Editing an antibody Fv against the La-type domain of mouse LARP7

The target was the HTH La-type RNA-binding domain of mouse La-related protein 7: RSRVKQVLADIAKQVDFWFGDANLHKDKFLREQIEKSRDGYVDISLLVSFNKMKKLTTDGKLIARALKSSSVVELDLEGTRIRRKKPLGERPKDE

The starting Fv was: VH: QVQLQESGPGLVKPSQTLSLTCSFSGFSLTDSLNGVGWIRQPSGKGLEWLAHIAYDDDKDYNPSLKSRLTISKDTSKNQVSLKITSVTAADTAVYFCAHVHQNLGDFSYWGQGTLVTVSS VL: DIQMTQSTSSLSASVGDRVTITCRASQSISKSLNWYQQKPGKAVKLLIYYASNLQSGVPSRFSGSGSGTDYTLTISSLQQEDFATYFCQQTYTDSWTFGQGTKLEIK

Modelled complex:
Amino acid sequence: RSRVKQVLADIAKQVDFWFGDANLHKDKFLREQIEKSRDGYVDISLLVSFNKMKKLTTDGKLIARALKSSSVVELDLEGTRIRRKKPLGERPKDE
Amino acid sequence: QVQLQESGPGLVKPSQTLSLTCSFSGFSLTDSLNGVGWIRQPSGKGLEWLAHIAYDDDKDYNPSLKSRLTISKDTSKNQVSLKITSVTAADTAVYFCAHVHQNLGDFSYWGQGTLVTVSS
Amino acid sequence: DIQMTQSTSSLSASVGDRVTITCRASQSISKSLNWYQQKPGKAVKLLIYYASNLQSGVPSRFSGSGSGTDYTLTISSLQQEDFATYFCQQTYTDSWTFGQGTKLEIK
């Protein structure tokens, strides 16, 4: 059992949660970052700024490695940005 | 509407434990975007972050004070508590609680603050 | 710990002025910087988060900018209600720190 393998799994779980439909419905900041991008990509460096990511790693390469097998997000060619595999749908009106 | 209100003892004697409670409404600690933090301000001075607790009970403490601080939550009551042990006159301040945006760490909404005086 | 420095402790200005308040971090904080407004007897109010994002309900005359170590809060046309003390805060590390504050006073 590898501690690196556990950290990779934890990173992937956290990112898949952030970019999941339920979280993006509520997280205005992250949703706006996605919407500002032409191709829906968000820099991995933004994710390093999030509190829970800082407790897992500050290494963007480790984050990229963790996400290679994700079913929720995909990496760009350089491995420095990610986007949802599934386009973000229109958010239901709350008020 | 998000509202937070601090309650505390007003006056505490040196060496005792200071206990504070934050009661809030308009958000819940069942939501992964939410946390609650504590900040204090001595009279005429700046702001000092003390501690933060997230929806999932993850906690962060100001390293200079960590050995004296305990933060806890009661999600069903919409309350967060802070204890500061072994208080001195240096702990006299207005104490604020505030909503914390879980990802960015900003204090989005603040209570009005409660004054705690440490005096013999 | 990252030290946050607001080099001006007090700034005098008139209604209608453009005002800039600066905040410098002791190391790069990658835009993990927030701005707050404090008035006596009032709850502290978040103005700007993540360097440049305007909090809901904050007037558009407030804006934030900066990167690396140098950040600014700008009030494009000062109003009577804007006389207050302004604090920056970094959240880049797990030890969150505030600047000392800049008091904006009527001239």

The site was mostly helical, with hydrophobic residues (Phe17, Trp18, Phe29, Leu46), small polar ones (Asn23, Ser49, Asn51) and several lysines (Lys26, Lys52, Lys54, Lys55). Loops supplied Asp27 and Phe50.

H: and L: mark the binder's heavy and light chains, and unprefixed residues are the target's. Numbering runs sequentially along each chain, not by an antibody scheme. Every structure and binding outcome here was computed, with nothing measured. Each round edited the best design so far, which I call the template.

1. H:p.Gln102Glu + L:p.Ser32Asn changed a CDR-H3 glutamine with a backbone hydrogen bond to Asn51 and a CDR-L1 serine that grazed Ser49. Introduced into the template, the pair produced a loss in predicted binding. H:Glu102 kept the backbone bond and L:Asn32 hydrogen-bonded to Ser49, but H:Ser32 left Phe17. This round alone could not apportion the blame.

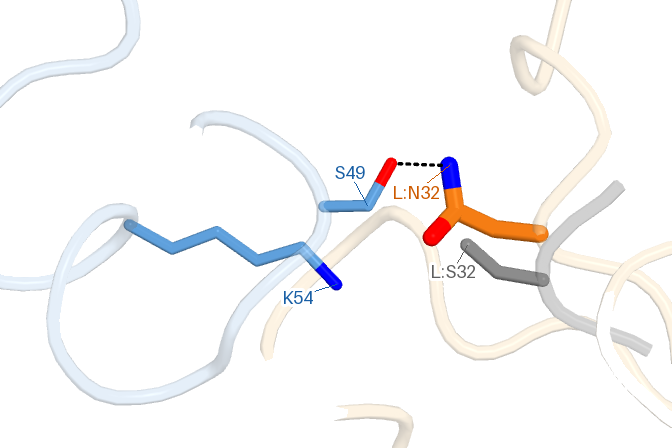
L:p.Ser32Asn near Ser49 and Lys54, with the old side chain gray, the new one orange and target residues blue. Each close-up shows one of several predicted models, with close polar atoms joined by dashes; the text goes by what most predictions agree on, which may be fewer bonds.

2. L:p.Tyr50Leu replaced a CDR-L2 ring lying against Phe29 and Leu46. In the model, it appeared to impair binding severely. The complex could not be placed reliably, so there were no new contacts to read. Perhaps leucine could not cover that hydrophobic patch as a flat ring did.

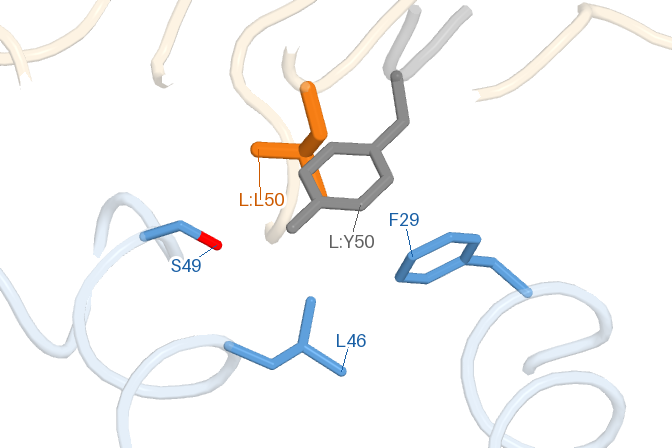
L:p.Tyr50Leu with Phe29, Leu46 and Ser49.

3. H:p.Leu104Phe enlarged a CDR-H3 residue resting on Phe29 and Phe50. The way I see it, this was a gain for predicted binding, and it became the template. The ring kept both partners and reached Ser49, plausibly filling the space better. L:Tyr50 traded Phe29 for Ser49, and L:Ser32 gained a hydrogen bond to Lys54.

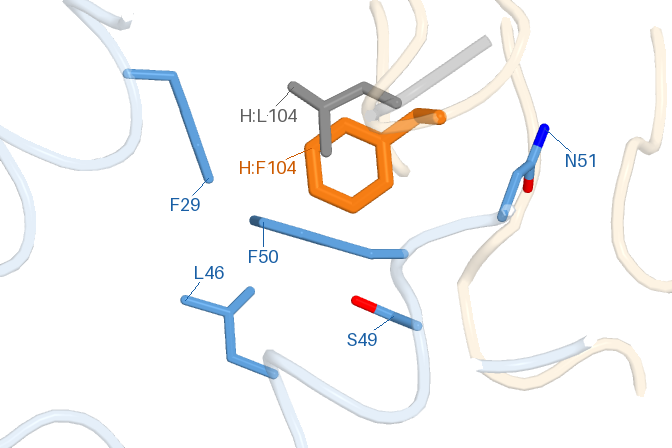
H:p.Leu104Phe among Phe29, Ser49 and Phe50.

4. H:p.His101Asn + H:p.Phe104Leu changed a CDR-H3 histidine with no stable target contact and removed the ring touching Phe29, Ser49 and Phe50. Together they produced a slight gain in predicted binding and were carried forward. H:Leu104 touched Phe29 and Phe50, L:Tyr50 regained Phe29, and H:Asp60 hydrogen-bonded to Asn51. Only H:Asn101 now differed from the start, so it earned the credit over that design. It made no stable contact either, suggesting an indirect effect on loop shape.

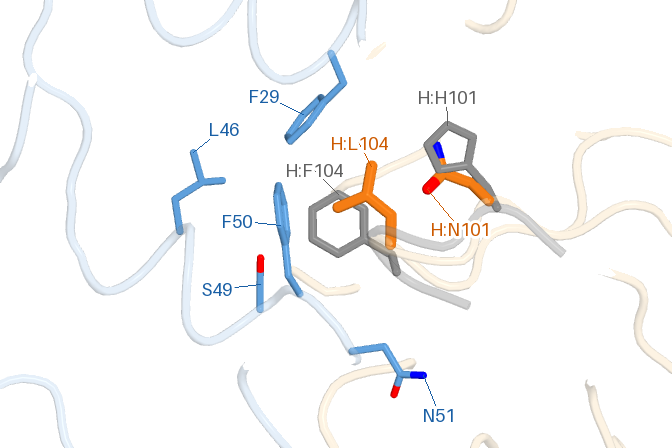
H:p.His101Asn + H:p.Phe104Leu with Phe29, Phe50 and Asn51.

5. H:p.Leu33Glu put an acid in CDR-H1, where leucine leaned on Lys26 and Asp27. As modeled, it appeared to impair binding greatly. Glutamate still touched Lys26, without a salt bridge, and lost Asp27, although H:Ser32 gained a hydrogen bond to Asn23. Repulsion from Asp27 and poorer nonpolar packing were the likely costs.

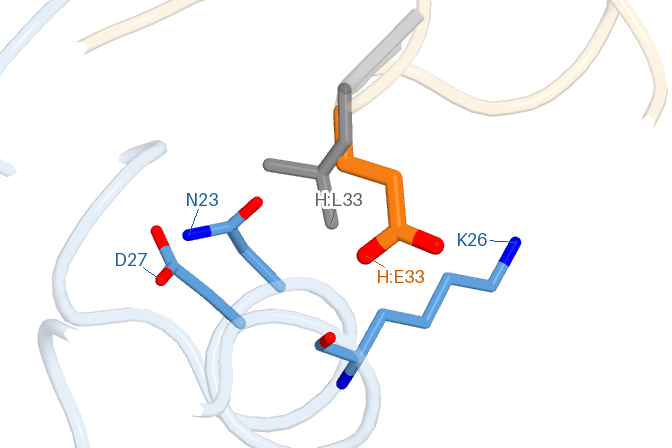
H:p.Leu33Glu with Asn23, Lys26 and Asp27.

6. H:p.Asp56Lys + H:p.Asn103His altered a CDR-H2 aspartate salt-bridged to Lys52 and a CDR-H3 asparagine that touched Phe50 and paired backbones with Asn51. I read this as a loss for predicted binding. H:His103 kept those contacts, adding Trp18 packing and a hydrogen bond to Asp27. However, H:Lys56 found no lasting partner, and H:Asp58 also lost its bridge to Lys52. I suspect the charge reversal, though it was never tried alone.

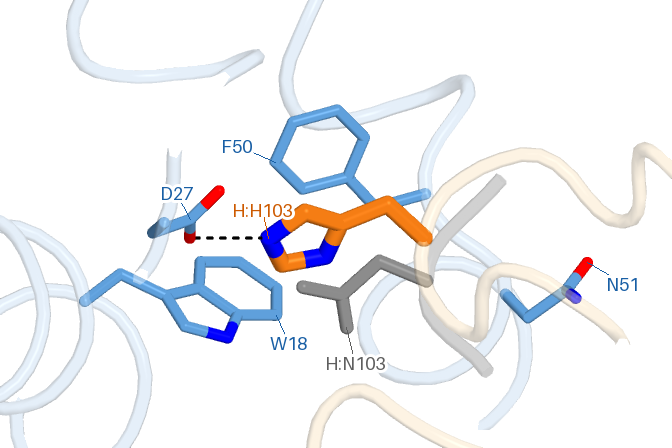
H:p.Asn103His among Trp18, Asp27, Phe50 and Asn51.

7. L:p.Trp96Ser shrank a CDR-L3 tryptophan that only brushed Asn51. Introduced into the template, it produced a large loss in predicted binding. Serine made no steady contact, H:Ser32 left Phe17, and hydrogen bonding to Asn51 shifted from H:Asp60 to H:Gln102. These changes hardly explained so large a drop. The tryptophan may have braced the loops where the two chains meet.

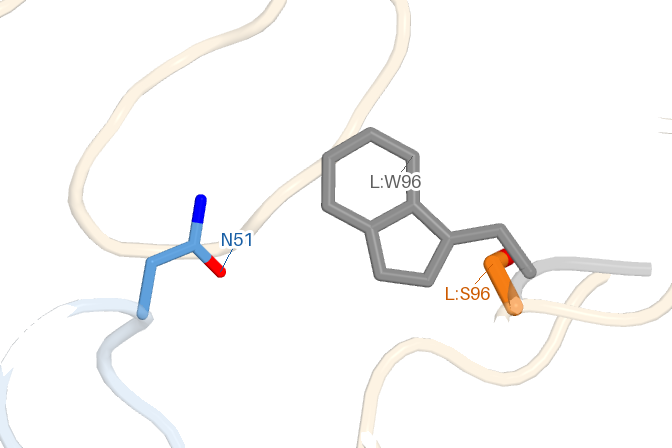
L:p.Trp96Ser with Asn51.

8. H:p.Asp58Tyr replaced the CDR-H2 acid that formed salt bridges with Lys52 and Lys55. The modeled edit appeared to impair binding. Tyrosine lay against both lysines but could not pair with their charges, and H:Asp60 lost its bond to Asn51. A new bridge from L:Asp94 to Lys55 apparently fell short of compensating.

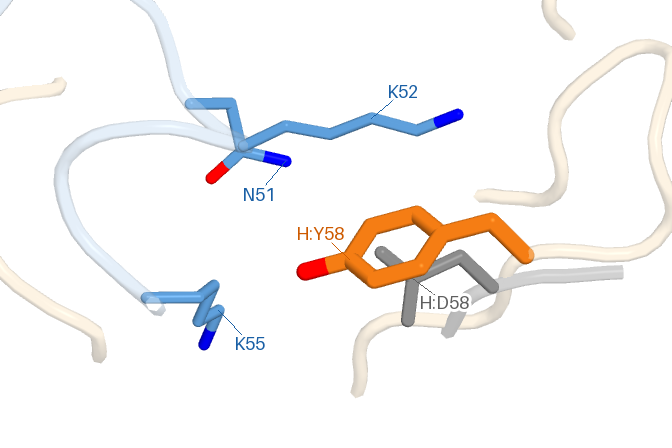
H:p.Asp58Tyr with Asn51, Lys52 and Lys55.

9. L:p.Asp94Leu changed a CDR-L3 aspartate that had no stable contact in the template. To my eye this was a gain for predicted binding, and it became the template. Leucine settled against Lys54 and Lys55, while H:Lys59 gained a backbone hydrogen bond to Lys55. Lysine carries a long hydrocarbon stem beneath its charge, which probably suited a nonpolar neighbor here.

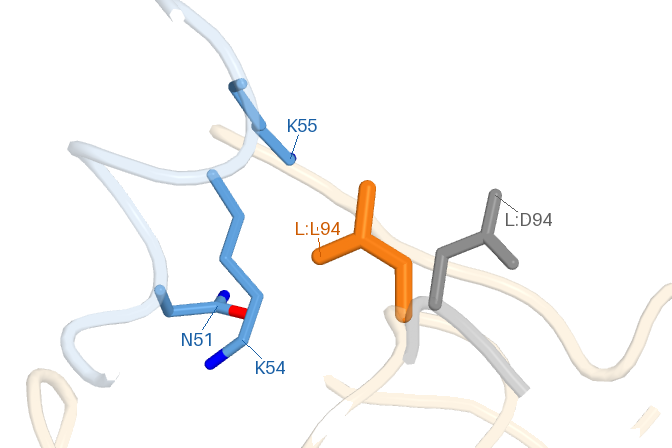
L:p.Asp94Leu with Asn51, Lys54 and Lys55.

10. H:p.Gln102Glu came up alone, at a glutamine now just skimming Asn51 and Lys52. It produced a loss in computed binding. Glutamate made a backbone hydrogen bond to Asn51, while H:Asp60 lost its own bond there. No salt bridge to Lys52 appeared, so the acid may have shed water without finding a charged partner.

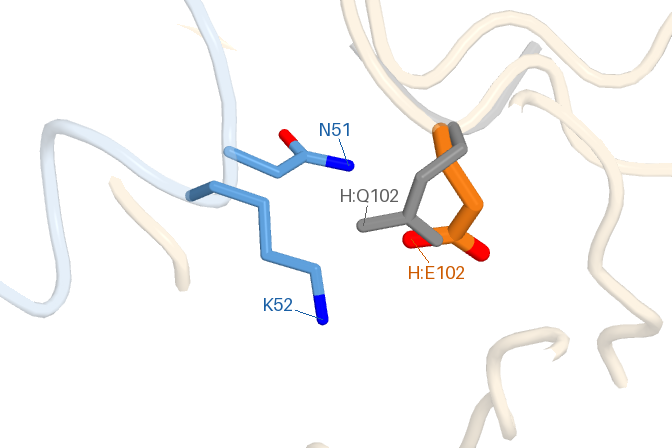
H:p.Gln102Glu with Asn51 and Lys52.

11. H:p.Leu104Phe again replaced the leucine on Phe29 and Phe50. Modeled in this template, it appeared to impair binding. The ring added Leu46 and Ser49, and L:Tyr50 left Phe29 as before. This time the H:Asp60 bond to Asn51 and the H:Lys59 bond to Lys55 also disappeared. Both had arisen since round 3, which might explain why the same edit fared differently.

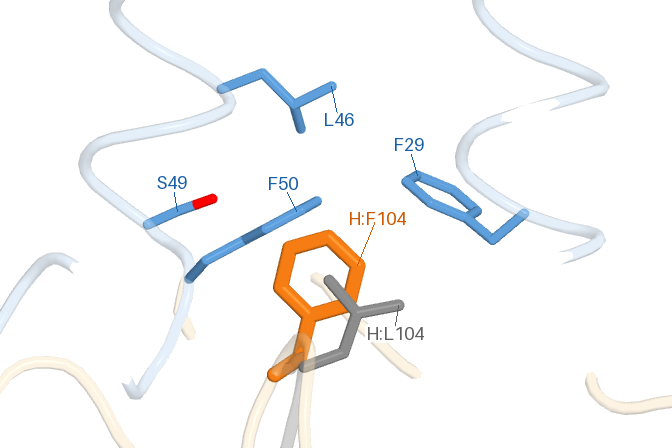
H:p.Leu104Phe among Phe29, Leu46, Ser49 and Phe50.

12. L:p.Thr91Ala trimmed a CDR-L3 threonine with a backbone hydrogen bond to Lys54. As I see it, this was a loss for predicted binding. Alanine only grazed Ser49 and Lys54, and L:Tyr92 took up the backbone bond. Asn51 gained backbone bonds with CDR-H3 but lost H:Asp60. Threonine's side chain may have helped position the loop.

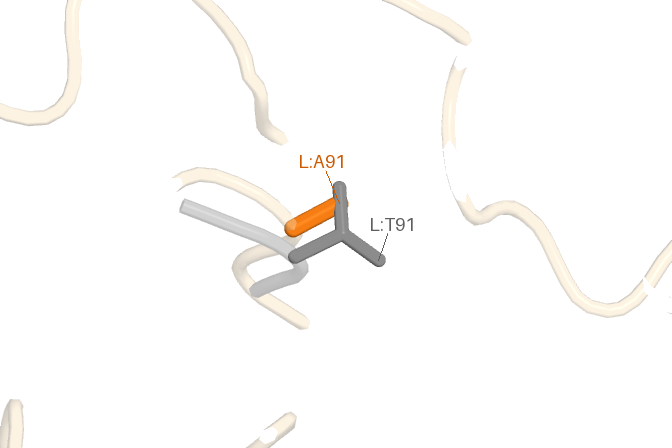
L:p.Thr91Ala, with no target residue near enough to draw.

13. H:p.Gln102Asn + L:p.Leu94Asp shortened the glutamine skimming Asn51 and Lys52 and removed the leucine on Lys54 and Lys55. In the template, they produced a loss in predicted binding. H:Asn102 scarcely reached Asn51, L:Asp94 had no stable partner, and H:Lys59 and H:Asp60 lost their hydrogen bonds. Undoing round 9 probably mattered, though H:Asn102 could have contributed.

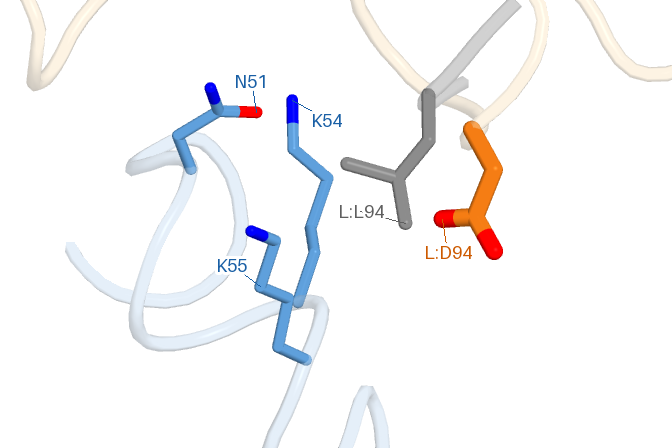
L:p.Leu94Asp with Asn51, Lys54 and Lys55.

14. H:p.Ser32Met + H:p.Leu33Glu changed CDR-H1 neighbors, the serine on Phe17 and the leucine on Lys26 and Asp27. The modeled pair appeared to impair binding sharply. Methionine kept Phe17, while glutamate again lost Asp27. Given round 5, the glutamate was the likelier cause.

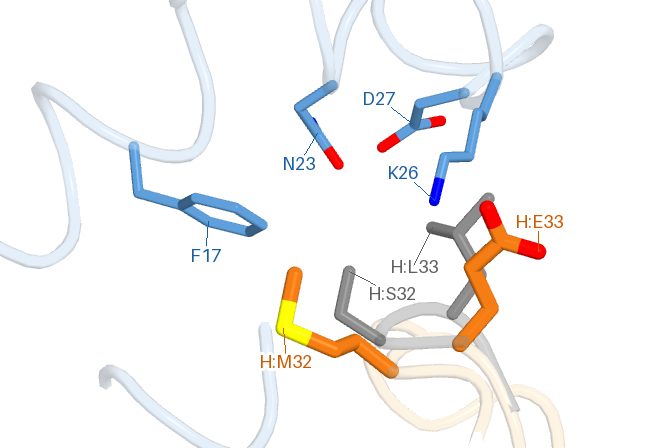
H:p.Ser32Met + H:p.Leu33Glu with Phe17, Lys26 and Asp27.

15. H:p.Asn103His + L:p.Thr91Ala replaced the asparagine contacting Trp18, Phe50 and Asn51 and the threonine bonded to Lys54. I would call this roughly a non-event for predicted binding, and the template stayed. Histidine retained those partners and hydrogen-bonded to Asp27, while alanine now kept the backbone bond to Lys54. Since alanine alone had hurt this same template, histidine seemed to offset its cost.

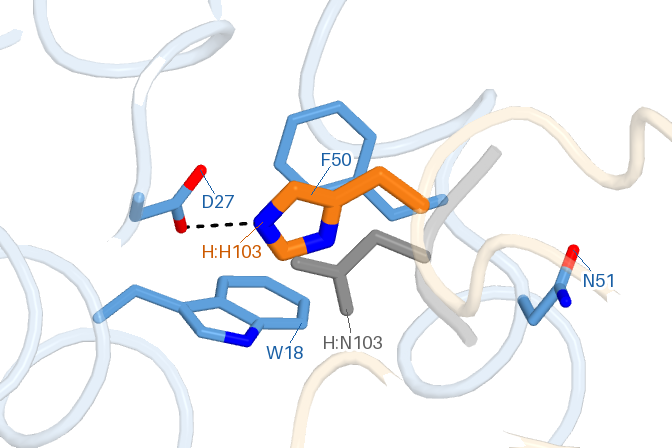
H:p.Asn103His with Trp18, Asp27, Phe50 and Asn51.

16. H:p.Ser32Tyr enlarged the CDR-H1 serine touching Phe17. It produced essentially no net change in predicted binding and was not kept. Tyrosine also rested on Phe17, while H:Asp31 reached Lys26 and L:Tyr50 reached Ser49. The position seemed to tolerate bulk without rewarding it.

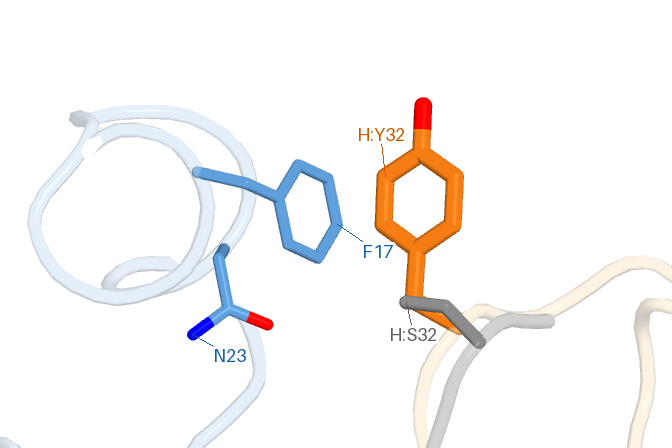
H:p.Ser32Tyr with Phe17 and Asn23.

The best design was the template from round 9, carrying H:p.His101Asn + L:p.Asp94Leu. Its predicted binding was far better than the start's, and its interface was modeled with confidence.

Its sequence was: VH: QVQLQESGPGLVKPSQTLSLTCSFSGFSLTDSLNGVGWIRQPSGKGLEWLAHIAYDDDKDYNPSLKSRLTISKDTSKNQVSLKITSVTAADTAVYFCAHVNQNLGDFSYWGQGTLVTVSS VL: DIQMTQSTSSLSASVGDRVTITCRASQSISKSLNWYQQKPGKAVKLLIYYASNLQSGVPSRFSGSGSGTDYTLTISSLQQEDFATYFCQQTYTLSWTFGQGTKLEIK

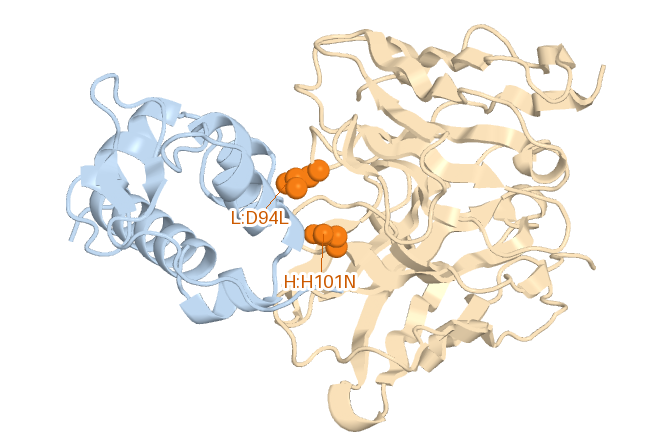
The final complex, with the target pale blue, the binder pale orange and side chains differing from the start as orange spheres.

Against this target, the predictions favored meeting the lysine cluster in two ways: acids at H:56, H:58 and H:60 for the charges of Lys52 and Lys55, and leucine at L:94 against Lys54 and Lys55. They favored tyrosine at L:50 over Phe29 and Leu46, and leucine at H:33 beside Lys26 and Asp27. Phe29 and Phe50 suited a hydrophobic H:104, with leucine preferred over phenylalanine in the final background. At H:103, asparagine or histidine preserved the backbone pairing with Asn51.

The predictions also favored H:Asn101, L:Thr91 and L:Trp96, probably for loop support, so a side chain with little target contact was not necessarily expendable. They argued against glutamate at H:33 or H:102, removing the CDR-H2 acids that were tested, and giving up the rings at L:50 or L:96. Even on this lysine-rich surface, acids seemed to pay only where they formed salt bridges.